Student: How does a binder grip a site that mixes hydrophobic side chains, acidic and basic patches, and loop backbone in need of hydrogen bonds? Here the target is an acetone carboxylase from Actinomycetes, possibly just one domain, and the binder is a nanobody.

Target: MTELICSAKGCRSAADWALRWNNPRLHTPDRRKTWLACDSHRQHLEHFLGARSFLRETIPVADLTADD

Starting nanobody: QVQLVESGGGLVQAGGSLRLSCAASGFTIDIALMRWYRQAPGKEREWVAAILGRLARIYYADSVKGRFTISRDNAKNTVYLQMNSLKPEDTAVYYCNVVLIDYDHYLHFYWGQGTQVTVSA

Here is the predicted structure of the unmutated complex.
Amino acid sequence: MTELICSAKGCRSAADWALRWNNPRLHTPDRRKTWLACDSHRQHLEHFLGARSFLRETIPVADLTADD
Amino acid sequence: QVQLVESGGGLVQAGGSLRLSCAASGFTIDIALMRWYRQAPGKEREWVAAILGRLARIYYADSVKGRFTISRDNAKNTVYLQMNSLKPEDTAVYYCNVVLIDYDHYLHFYWGQGTQVTVSA
């Protein structure tokens, strides 16, 4: 298990946002990987995943649930 | 093996206080999202409070703000819920929950067995 911090390279900030994503070429449509984002990196990480059509949702970290 | 064991529940008069504990094993609580939920009879389980990560970011449901305090002791690997100004509507089974993330970015969720809190009028 790893630390729940921002997924941006070199960032150690606490995450406020969870970016739920999958790669359709590698994952079933209901699969969810999670990147974490601080406020400063949220838009950067969303753009990266969105440009590849990997982004499925962005939610506050406090709202994470088992069954999305 | 991840385990969460709640304790500290009981019967208390309205206006009273209780402190719940959640002893965690199999992971260190300072890397996790630790949460308290509760479930009253005939109702859906509801979120109460959370404490997140090394910076100990804290969140509360509106219904408990100002009355409940989440805290932790990393040396004991234990999370606490201090419940003050208790009301009969706080009567529920209280559950500890953890969210963990693995190196492949998958989430893992674990629940304790719960501890009963009963608030009499």

Tutor: We can compare changes to the nanobody, numbering each chain sequentially. Every structure and every outcome at the interface is a computational prediction, with nothing measured.

Student: The first trial is I31→Y/V99→F. In CDR1, I31 rests on target M1; in CDR3, V99 grazes target L4 and L64.

Tutor: It comes out behind the start in the prediction. Y31 moves to target E3 and F99 meets L4, V61 and L64, but binder I101 loses its backbone hydrogen bond to target T2. The added bulk may displace CDR3.

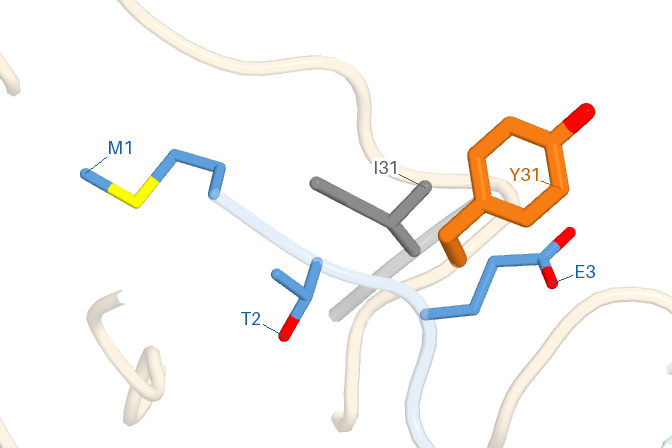
I31→Y beside target M1, T2 and E3, with the old side chain gray, the new orange and the target blue. Only one of the repeated predictions is pictured each time, with dashes for its possible hydrogen bonds; only those that persist from model to model count as bonds in the text.

Student: What about Y59→D/Y103→L? Y59 in CDR2 brushes target D16 and A62, while Y103 in CDR3 lies against T2.

Tutor: The prediction is level with the start. D59 has no lasting contact and L103 still covers target T2, so neither ring seems essential.

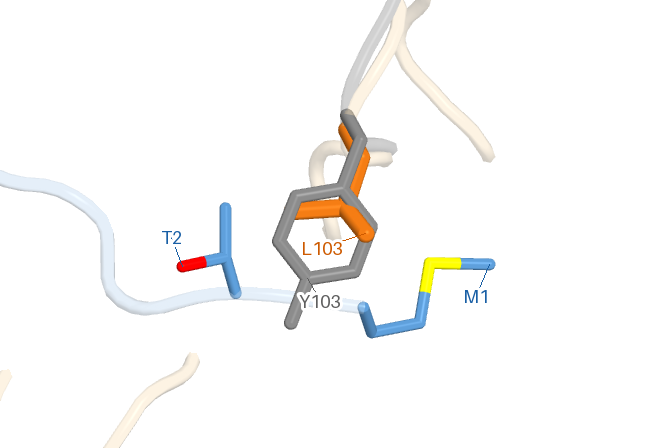
Y103→L near target M1 and T2.

Student: And A32→L, where the CDR1 alanine just reaches target L4?

Tutor: That falls behind. Leucine only skims target T2 and L4, while binder I31 and R57 lose their packing on target M1 and A14. There is probably too little room.

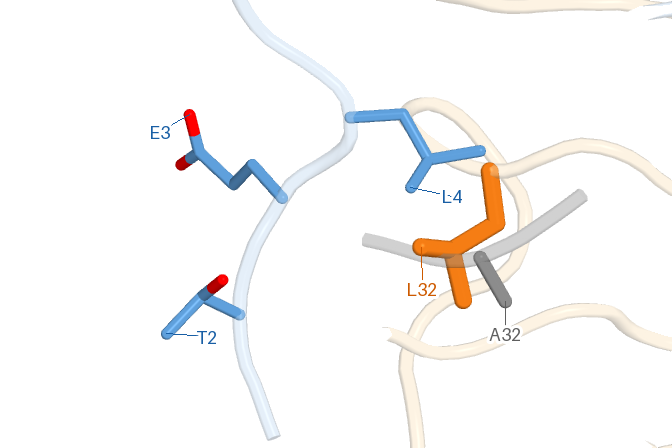
A32→L near target T2, E3 and L4.

Student: Take R57→T/L107→V/H108→T. R57 in CDR2 touches target A14 and forms a salt bridge with D16. In CDR3, L107 contacts target T34 and L64, and H108 contacts M1.

Tutor: The prediction puts it behind. Both threonines lose touch, and V107 keeps only target T34. These shorter side chains plausibly cannot span the gaps, though the blame can't be divided.

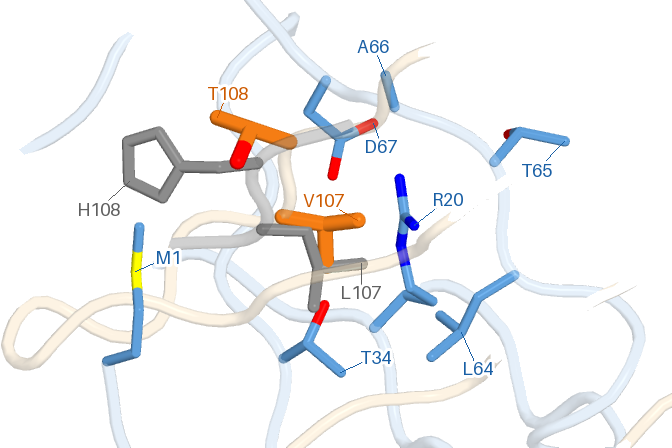
L107→V/H108→T with target residues including M1, T34 and L64.

Student: How does R57→I/I101→S/D102→T fare? Besides R57's contacts, I101 packs against target T2 and L4 and bonds to T2's backbone, while D102 grazes M1 and T2.

Tutor: It also trails the start. I57 keeps target A14 without the salt bridge, S101 keeps the backbone bond but stops packing on T2, and T102 remains marginal. Lost charge pairing or lost packing could explain it.

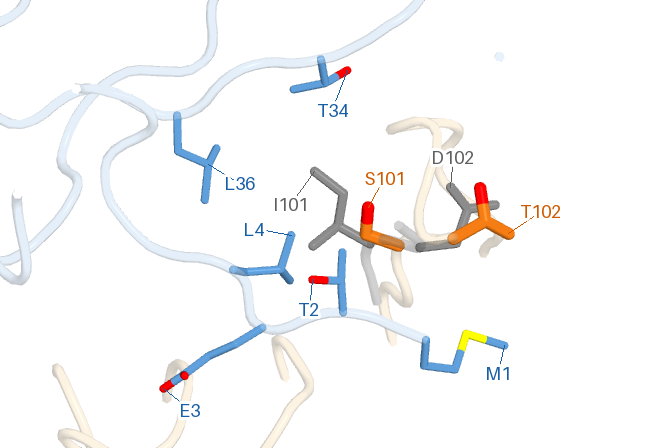
I101→S/D102→T with target residues including M1, T2 and L4.

Student: What of T28→D/L55→R? T28 in CDR1 has no regular partner, and L55 in CDR2 brushes target A14.

Tutor: It comes out even. D28 stays unengaged, and R55 hydrogen-bonds to target R12's backbone. At this apparent edge of the site, water may serve as well.

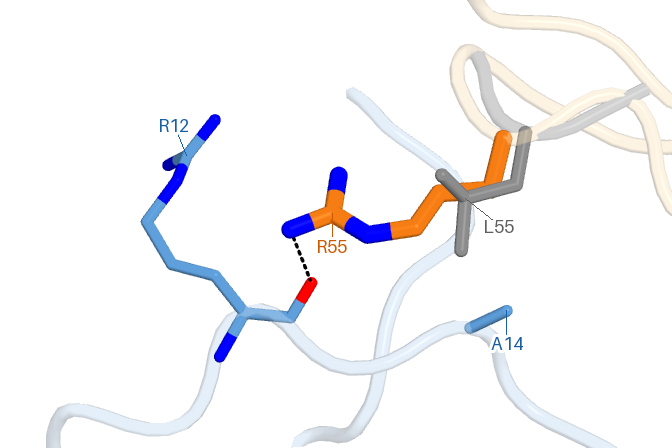
L55→R near target R12 and A14.

Student: Suppose we combine A32→L/L52→S. A32 grazes target L4, and L52 in CDR2 leans on it.

Tutor: That lands far behind. S52 hardly reaches target L4, L32 only skims T2, and binder I101's backbone bond disappears. A32→L alone costs less, suggesting that hydrophobic cover from position 52 matters.

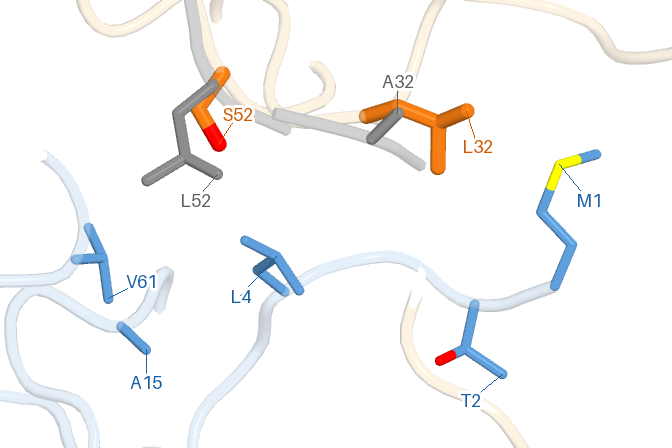
L52→S/A32→L with target residues including T2, L4 and V61.

Student: And H105→G/H108→Y in CDR3? H105 hydrogen-bonds to target T34's backbone and rests on W35; H108 touches M1.

Tutor: The prediction shows no real difference. G105 loses target W35 but keeps the backbone-to-backbone bond with T34, which needs no side chain. Y108 still covers target M1.

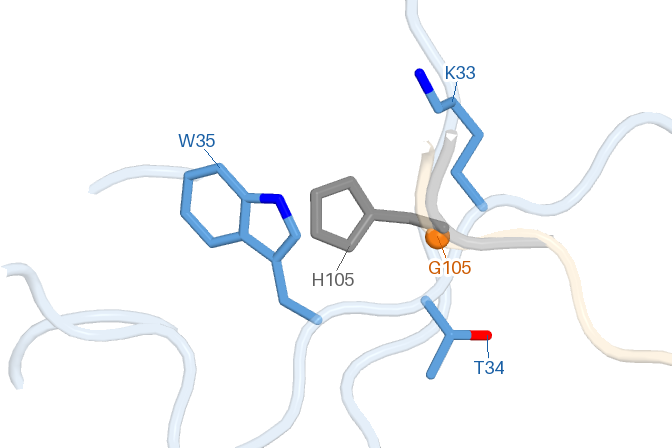
H105→G beside target K33, T34 and W35.

Student: What happens with I31→F/L55→E/V99→T? I31 sits on target M1, L55 brushes A14, and V99 grazes L4 and L64.

Tutor: This comes out ahead and becomes the best design so far. F31 packs against target E3, E55 against A14, and T99 lightly touches L4, L64 and T65. Binder R35 gains a bond to target T65's backbone and, with binder Y37, packs on A66. A better-seated target tail may be the reason, but no single change can claim it.

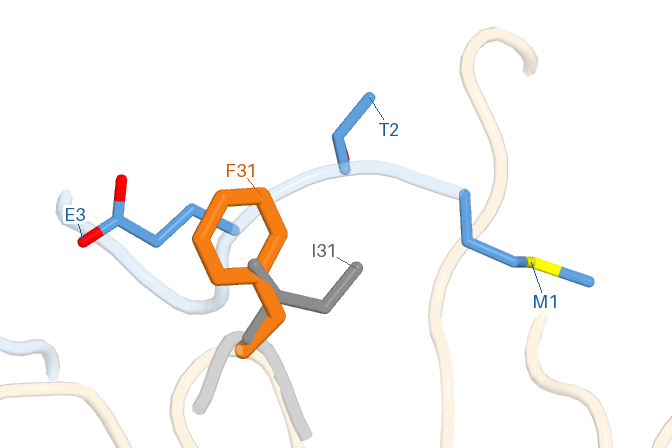
I31→F near target M1, T2 and E3.

Student: From there, consider F31→M/R57→H/L107→M. F31 contacts target E3, R57 pairs with D16, and L107 touches T34 and L64.

Tutor: It drops far behind the best design so far. M31 shifts to target T2, M107 adds R20, and H57 touches A14 and hydrogen-bonds to D16. Mostly neutral histidine probably substitutes poorly for arginine's charge, although the methionines may contribute.

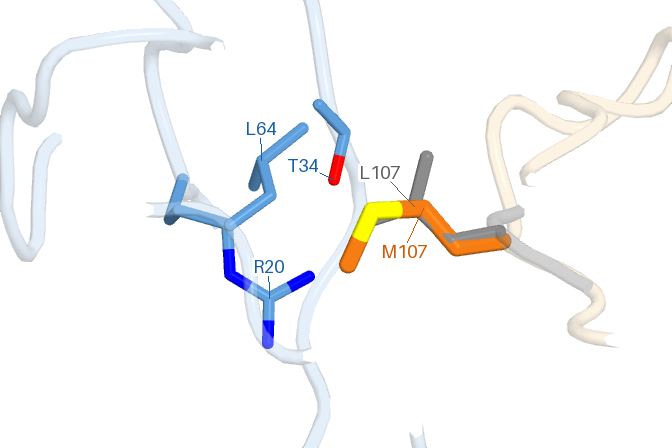
L107→M near target R20, T34 and L64.

Student: How about R35→I/F109→M? R35 in CDR1 bonds to the backbone of target L64 and T65 and touches A66. F109 in CDR3 lies along target T65 through D68.

Tutor: Far behind, and the complex cannot be placed reliably, so no new contacts can be described. Isoleucine's side chain donates no hydrogen bonds and methionine lacks a flat ring, so the tail may lose two supports together.

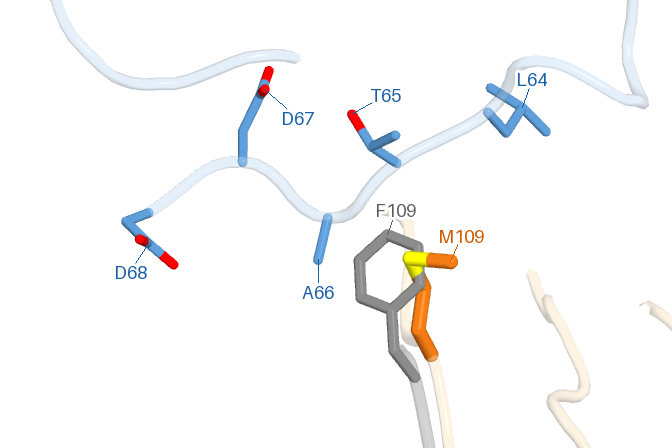
F109→M beside target L64 through D68.

Student: What does A32→G do, given alanine's faint contact with target L4?

Tutor: It comes out ahead and is carried forward. G32 still only grazes target L4, but binder L33 gains target A62, and binder T99 bonds to target T65's backbone. With leucine behind and glycine ahead, less bulk here likely lets the neighbors settle.

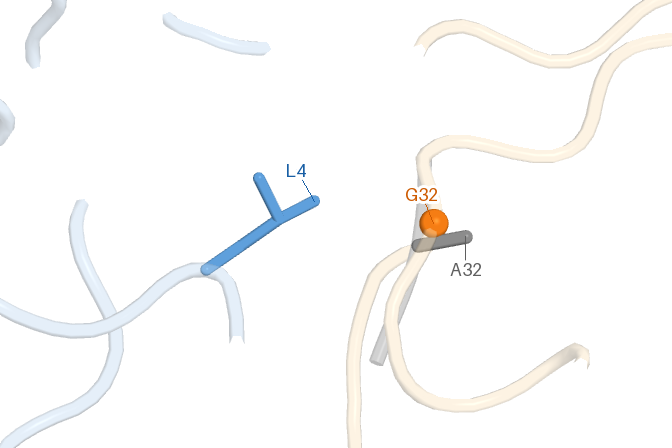
A32→G near target L4.

Student: Then E55→L/Y106→V? E55 touches target A14. Y106 in CDR3 hydrogen-bonds to target R31 and packs against R31 and K33.

Tutor: It ties with the best design so far. L55 keeps target A14, and V106 keeps only K33. Binder D104 and H105 pick up contacts with target K33, perhaps compensating.

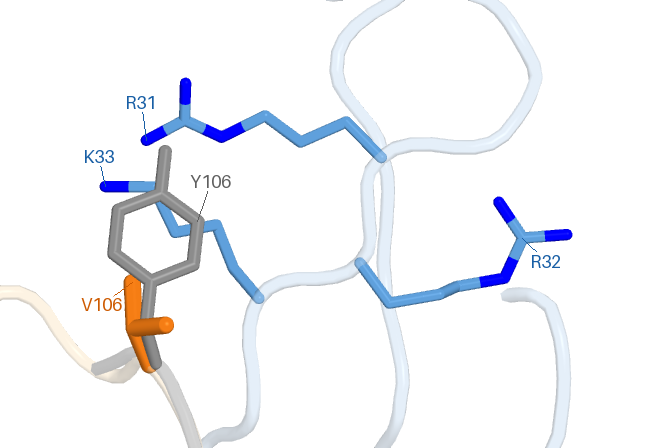
Y106→V near target R31, R32 and K33.

Student: And Y106→E/Y110→G? Y106 has those same partners, while Y110 in CDR3 brushes target M1.

Tutor: The pair moves ahead in the prediction, and both changes stay. E106 forms salt bridges with target R31 and K33, while G110 has no persistent contact. An acid suits that basic patch, a likely explanation, though the glycine's share is unknown.

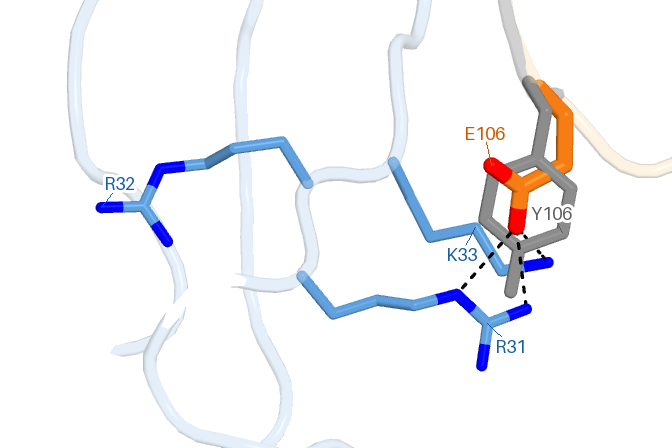
Y106→E near target R31, R32 and K33.

Student: What about N97→I? At the base of CDR3, N97 touches target A66 and bonds to its backbone.

Tutor: That change alone leaves the design far behind. I97 loses touch, binder R35 loses its bond to target T65, and both R35 and binder Y37 come off target A66. The amide apparently pins the tail in a way a hydrocarbon cannot.

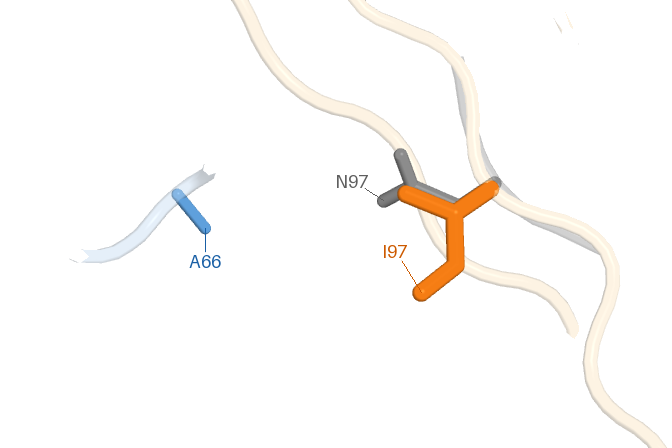
N97→I near target A66.

Student: And H105→G/H108→L? H105 still holds target T34 and W35, and H108 touches M1.

Tutor: It comes out far behind. G105 keeps the backbone pairing and L108 contacts target M1, while binder R35 loses its bond to target T65. The contacts don't explain so large a drop. G105 is tolerated earlier alongside Y108, so a ring at 108 may matter, but the surrounding design differs too.

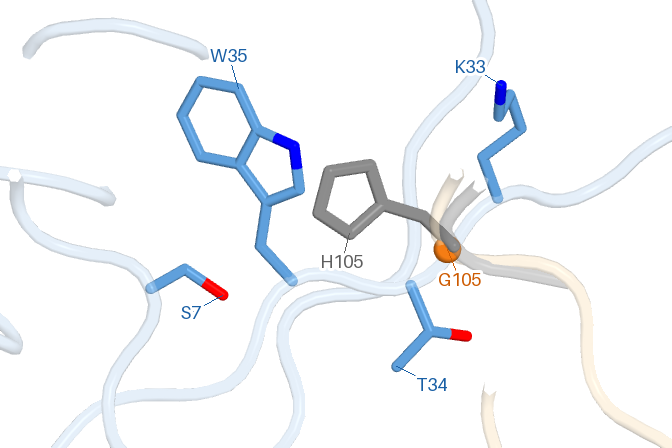
H105→G near target S7, K33, T34 and W35.

Student: Which design is best overall?

Tutor: The one carrying I31→F/A32→G/L55→E/V99→T/Y106→E/Y110→G. It comes out far ahead of the start, with a confidently predicted interface.

Final nanobody: QVQLVESGGGLVQAGGSLRLSCAASGFTIDFGLMRWYRQAPGKEREWVAAILGREARIYYADSVKGRFTISRDNAKNTVYLQMNSLKPEDTAVYYCNVTLIDYDHELHFGWGQGTQVTVSA

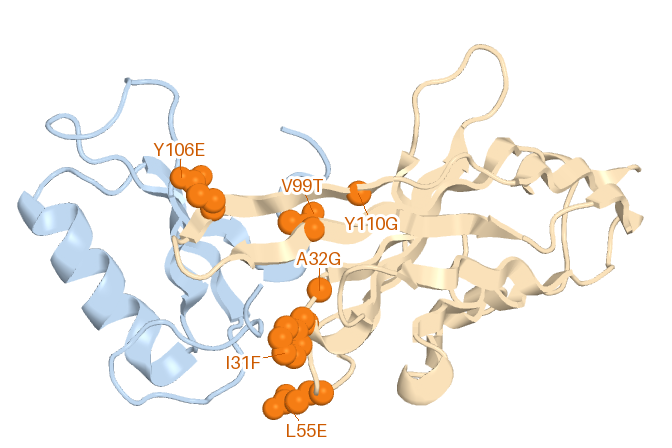
The final complex, with the target pale blue, the binder pale orange and the changed side chains as orange spheres.

Student: So what does this target want from a binder?

Tutor: The predictions favor hydrogen-bond donors along the target's tail, A62 to A66, supplied by binder R35, N97 and T99, with aromatic F109 and framework Y37 and W111 packed alongside. They favor matched charges: binder R57 against target D16, and binder E106 against target R31 and K33. Binder I101 and H105 pair through their backbones with target T2 and T34, while hydrophobic binder L52 covers target L4.

The clearest single-change lessons are to keep binder position 32 tiny and 97 able to hydrogen-bond. Combined changes also caution against removing the arginines at 35 and 57, shrinking 52, or giving up the rings at 108 and 109.